The target was the heme ABC exporter ATP-binding protein CcmA from Chloroflexota.

Target sequence: MASRESSSSNWAVEIQGLTKSFGPRTALRGIDLRITAGNSVAIFGPNGAGKTTLIKILATILKPSSGKIRLGGRDIQKNTEEIRRLVGVITHQTFLYSNLTAYENLDFYSRMFDVPHRRERIHEVLNIVGIPSRIHDRVGTLSRGTQQRISIARLLLSKPRIILLDEPETGLDQQATALLWNALRLEGEEQYTIIHTTHNLARGFETCDRMLILARGEIVFDRERSSMDLTDLTQAYQHFIEVTS

Starting binder: MYDELFQIAFDYVKNNEDTKKFAKRLKKYIKKHGDGEAVEFIVEMLVLAGYDSDDLDEIKELL

Every structure and every effect on binding described here was predicted by computer, and none was measured.

The first candidate put leucine in place of the binder's Ala38, in helix 3, and predicted affinity rose. Alanine had only grazed the target's Tyr97, whereas leucine packed against it. The longer hydrophobic side chain probably filled a gap beside the ring. This candidate became the baseline.

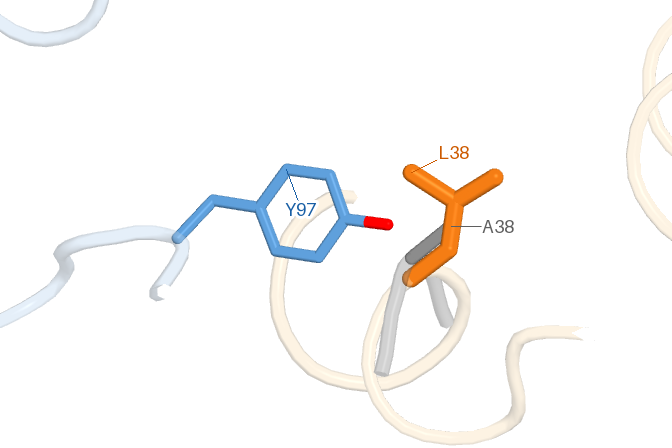
Leucine (orange) in place of the binder's Ala38 (gray), beside the target's Tyr97 (blue). These views use one predicted model apiece and draw its polar contacts as dashes; a bond that most other predictions lack is treated as absent in the text.

Tryptophan in place of Phe41 and phenylalanine in place of Leu48, both in helix 3, together improved predicted binding. Trp41 kept the old partners on the target: Leu96, Tyr97, Phe108 and Tyr109. Phe48 retained the target's Phe95 and Tyr109, added Ile61, Met112 and Phe113, and hydrogen-bonded through its backbone to Arg84. The pose also shifted: the binder's Tyr2 lost contacts, while its Asp3 formed a salt bridge with the target's Arg111. Larger rings plausibly covered this hydrophobic surface better, though neither mutation could be credited alone. Both joined the baseline.

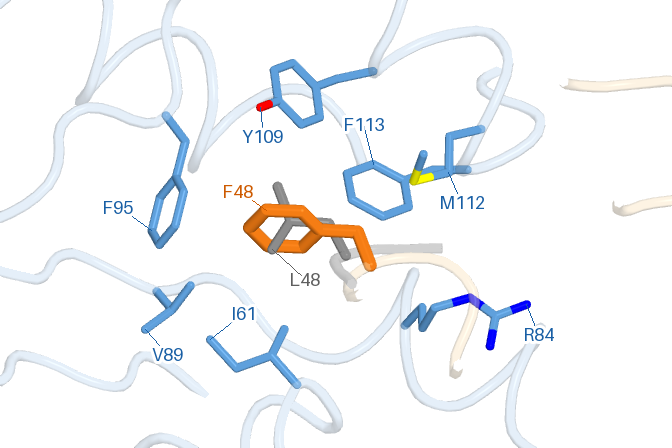
Phenylalanine in place of Leu48, with the target's Ile61, Arg84, Phe95, Tyr109, Met112 and Phe113.

With lysine in place of Phe6 in helix 1 and phenylalanine in place of Tyr51 in a loop, predicted affinity fell sharply. Phe6 had packed against the target's Leu100 and Phe108. Lysine gave up both for a salt bridge with the target's Asp107 and lay against the like-charged Arg111, whose bridge to the binder's Asp3 broke. Position 51 had no lasting target contact either way. Suspicion fell on the lysine, but this pair could not prove it.

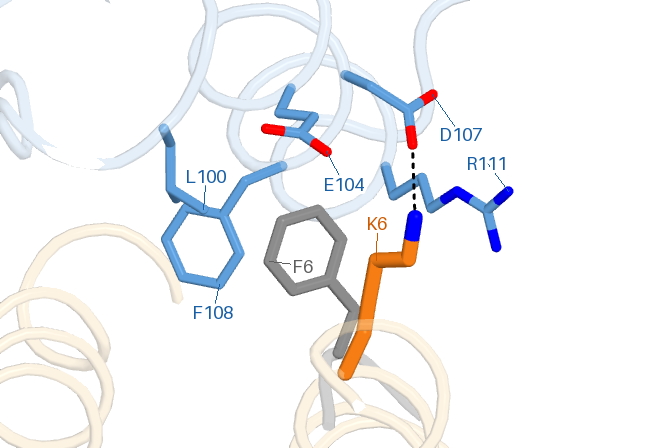
Lysine in place of Phe6, near the target's Leu100, Asp107, Phe108 and Arg111.

Phenylalanine in place of Tyr29, in helix 2, badly underperformed the baseline in silico. Neither ring touched the target consistently, and the only loss was between the binder's Phe48 and the target's Met112. The contacts did not explain so large an effect from removing a hydroxyl.

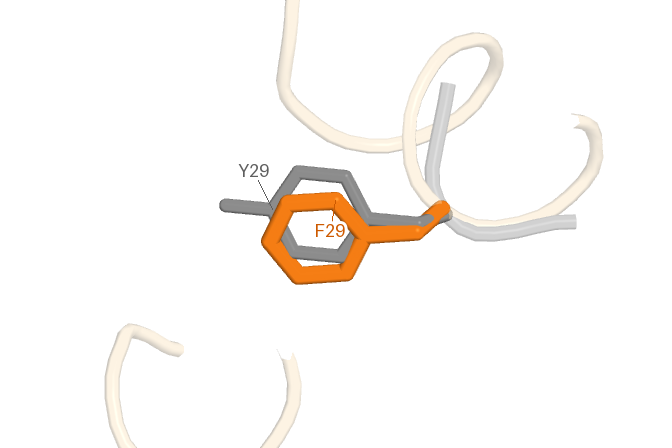
Phenylalanine in place of Tyr29, with the old binder laid onto the new pose and no target residue close enough to draw.

Serine in place of Ala9, in helix 1, was expected to hurt considerably. Alanine had made no stable target contact in the baseline, and serine now met the target's Phe108. Elsewhere, the bridge from the binder's Asp3 to the target's Arg111 disappeared, as did the packing of the binder's Leu38 on the target's Leu100. A polar hydroxyl may have suited the aromatic surface poorly, and serine also favors helices less than alanine does.

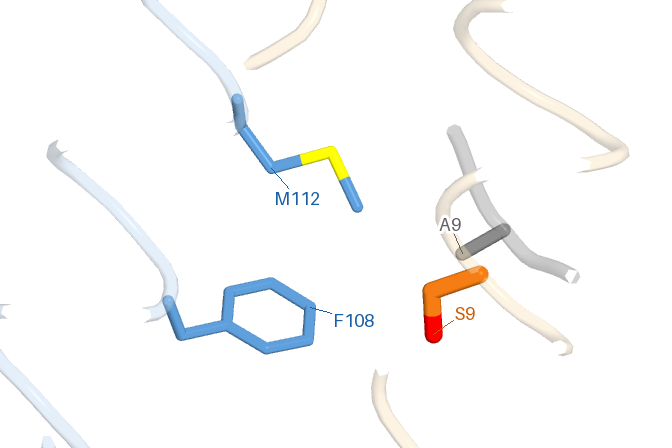
Serine in place of Ala9, near the target's Phe108 and Met112.

When lysine was put in place of Phe6 alone, predicted binding was greatly reduced. The old ring had rested on the target's Leu100 and Phe108, but the mutant could not be placed on the target with confidence, so its contacts were unknown. The lysine was thus enough to cause a large predicted loss without any change at position 51.

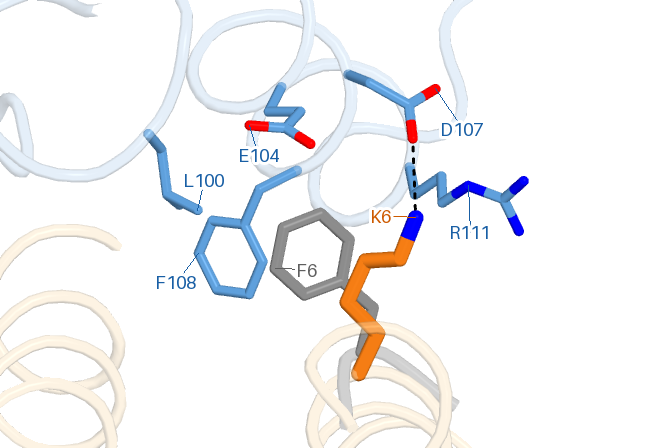
The single mutation of Phe6 to lysine, with the target's Leu100, Asp107, Phe108 and Arg111.

A candidate with valine in place of Ile59, in helix 4, was inferior by the score. Neither residue had a steady partner on the target. The binder's Val47 nevertheless lost the target's Ile61, and its Phe48 lost Arg84 and Met112, although binder positions 49 and 51 gained contacts. The smaller side chain may have altered the binder's own packing and so disturbed the end of helix 3.

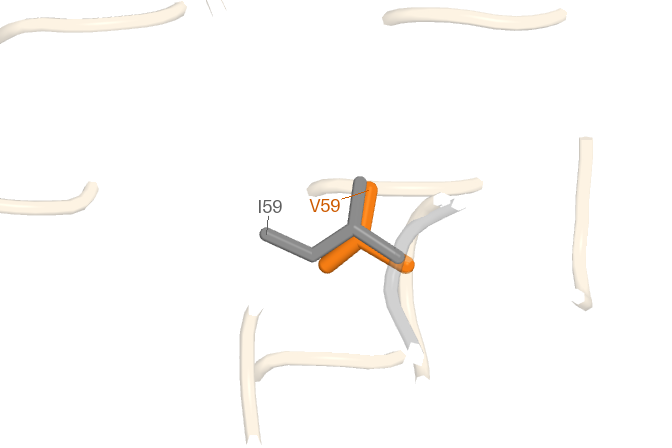
Valine in place of Ile59, with no target residue near enough to be shown.

Valine in place of Phe10, in helix 1, outperformed the baseline in silico. Phenylalanine had touched the target's Phe108, Arg111 and Met112, and valine kept only Arg111. However, the binder's Phe6 gained packing on the target's Glu104 and Asp107, and its Lys14 on the target's Asp114. Removing a bulky ring may have let the rest of the helix settle more closely. Val10 was carried into the baseline.

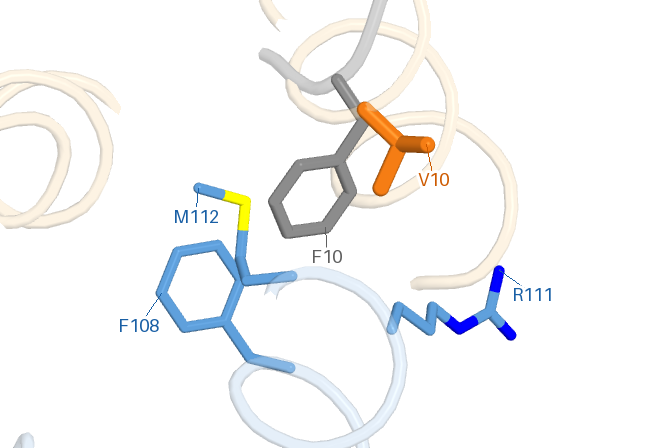
Valine in place of Phe10, with the target's Phe108, Arg111 and Met112.

Predicted binding was essentially unchanged by serine in place of Glu37, in helix 3. Glutamate had merely brushed the target's Tyr97, and serine hydrogen-bonded to it. Such a bond may gain little at the edge of an interface, where water offers the same interaction. The baseline kept Glu37.

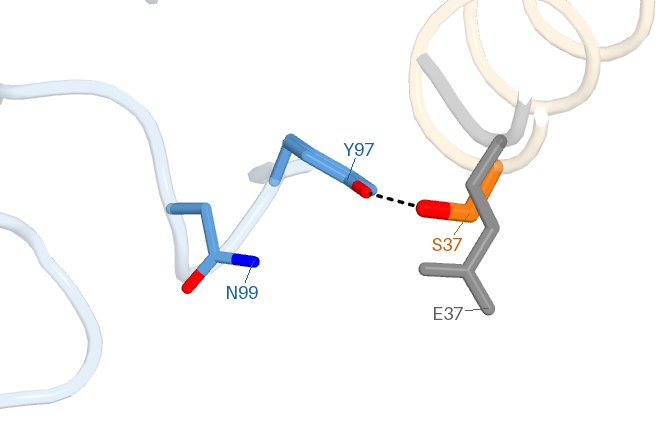
Serine in place of Glu37, near the target's Tyr97 and Asn99.

Lysine in place of Phe6, now alongside Val10, made predicted affinity fall steeply. In this baseline the ring lay against the target's Glu104, Asp107, Phe108 and Arg111. Lysine offered only a salt bridge to Asp107, and the binder's Asp3 lost its bridge to Arg111. An ion pair apparently could not replace the broad packing of the ring.

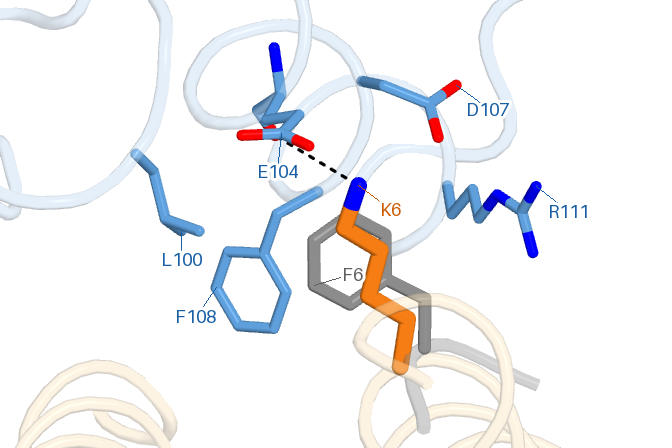
Lysine in place of Phe6 in the Val10 binder, with the target's Glu104, Asp107, Phe108 and Arg111.

Tyrosine in place of Phe6 was far inferior by the score. It still packed on the target's Phe108 and Arg111 but no longer on Glu104 or Asp107, and the binder's Asp3 again lost its salt bridge. New contacts from the binder's Tyr2, Leu5 and Ala9 did not compensate. Taken with lysine, this suggested that the site wanted a wholly nonpolar side chain, with even a hydroxyl disturbing the fit.

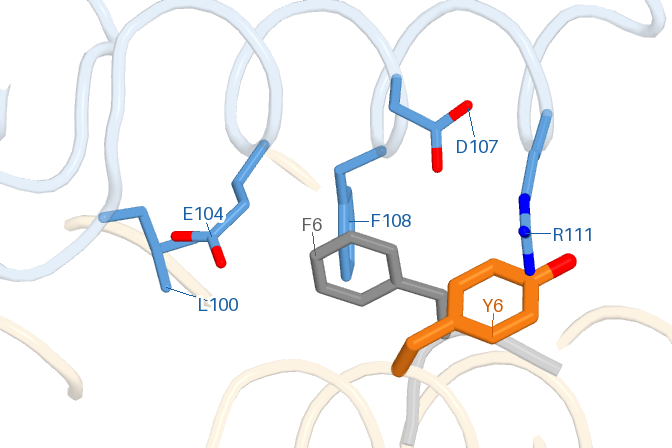
Tyrosine in place of Phe6, with the target's Glu104, Asp107, Phe108 and Arg111.

Combining lysine in place of Phe6 with serine in place of Met45, in helix 3, was expected to hurt severely. Lys6 bridged to the target's Asp107 but left Phe108 and sat near the positive Arg111. Methionine had packed on the target's Phe95 and Phe108, while serine dropped Phe95 and added packing and a hydrogen bond with Tyr109. Lysine alone had already caused a large predicted loss, so the serine's share was unclear.

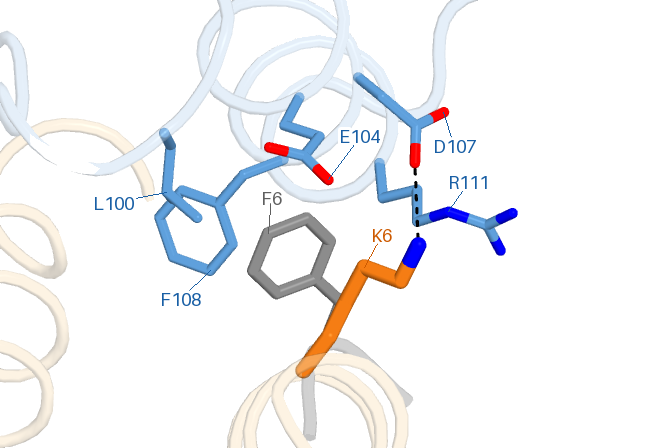
Lysine in place of Phe6 in the double mutant, with the target's Asp107, Phe108 and Arg111.

Valine in place of Ile42, in helix 3, with phenylalanine in place of Tyr51, left predicted affinity about level. Valine packed on the target's Phe108 as isoleucine had, and position 51 still had no regular partner. A slightly smaller hydrophobic residue seemed sufficient at position 42, but the baseline stayed as it was.

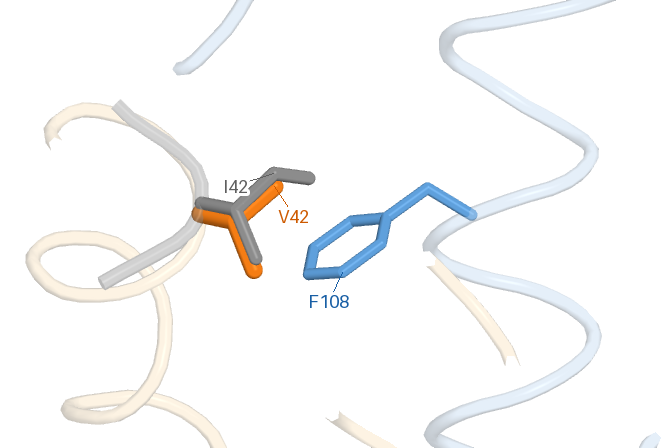
Valine in place of Ile42, beside the target's Phe108.

On its own, serine in place of Met45 reduced predicted binding. Serine touched the target's Phe108 and Tyr109 but did not reach Phe95, and the binder's Phe48 lost the target's Ile61. A short polar side chain probably left space among the aromatic rings that the long, flexible methionine had filled.

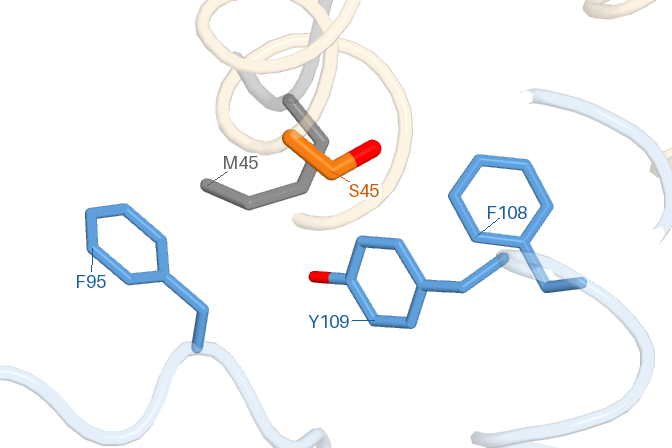
Serine in place of Met45, among the target's Phe95, Phe108 and Tyr109.

Alanine in place of Ile42 and tyrosine in place of Ala49, both in helix 3, underperformed in silico. Ala42 kept only a glancing contact with the target's Phe108. Ala49 had scarcely reached the target's Arg84 and Met112, whereas tyrosine packed on and hydrogen-bonded with both, as well as Phe113. Meanwhile the binder's Phe48 lost the target's Phe113, and its Lys14 stopped packing on Asp114. A gap at position 42, crowding at 49, or both could have been responsible.

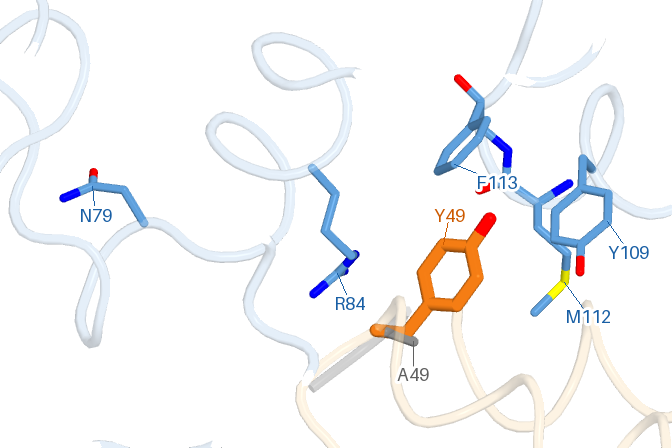
Tyrosine in place of Ala49, with the target's Arg84, Met112 and Phe113.

The best design overall carried Val10, Leu38, Trp41 and Phe48. It far outperformed the starting binder in silico, and its interface was predicted with confidence.

Final binder: MYDELFQIAVDYVKNNEDTKKFAKRLKKYIKKHGDGELVEWIVEMLVFAGYDSDDLDEIKELL

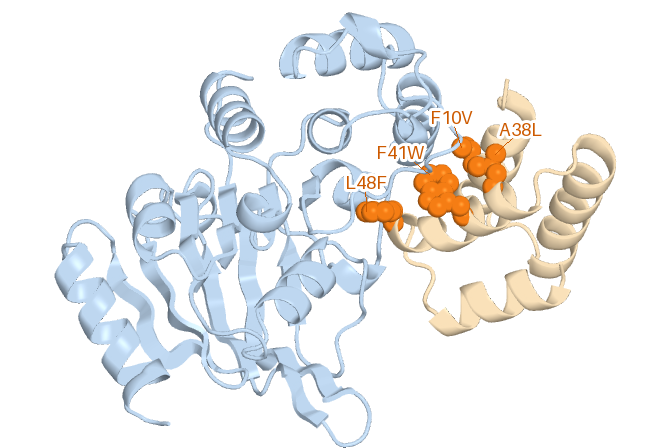
The final complex, with the target in pale blue, the binder in pale orange and the mutated side chains as orange spheres.

The predictions favored a binder that covered the target's aromatic surface with hydrophobic side chains from helix 3. That meant leucine at 38 against the target's Tyr97 and Leu100, isoleucine or valine at 42 against Phe108, and methionine at 45 against Phe95 and Phe108. Large rings at binder positions 41 and 48, tested only together, spanned the target's Leu96, Tyr97, Phe108 and Tyr109 and its Ile61, Phe95 and Phe113. In helix 1, the predictions favored phenylalanine at 6 and the smaller valine at 10. At the rim, the binder's Asp3, Lys14 and Asp52 formed salt bridges with the target's Arg111, Asp114 and Lys63, respectively.

The predictions disfavored lysine or tyrosine at binder position 6, serine at 9 or 45, and alanine at 42 combined with tyrosine at 49. They also argued against trimming Tyr29 or Ile59, even though neither made steady contact with the target.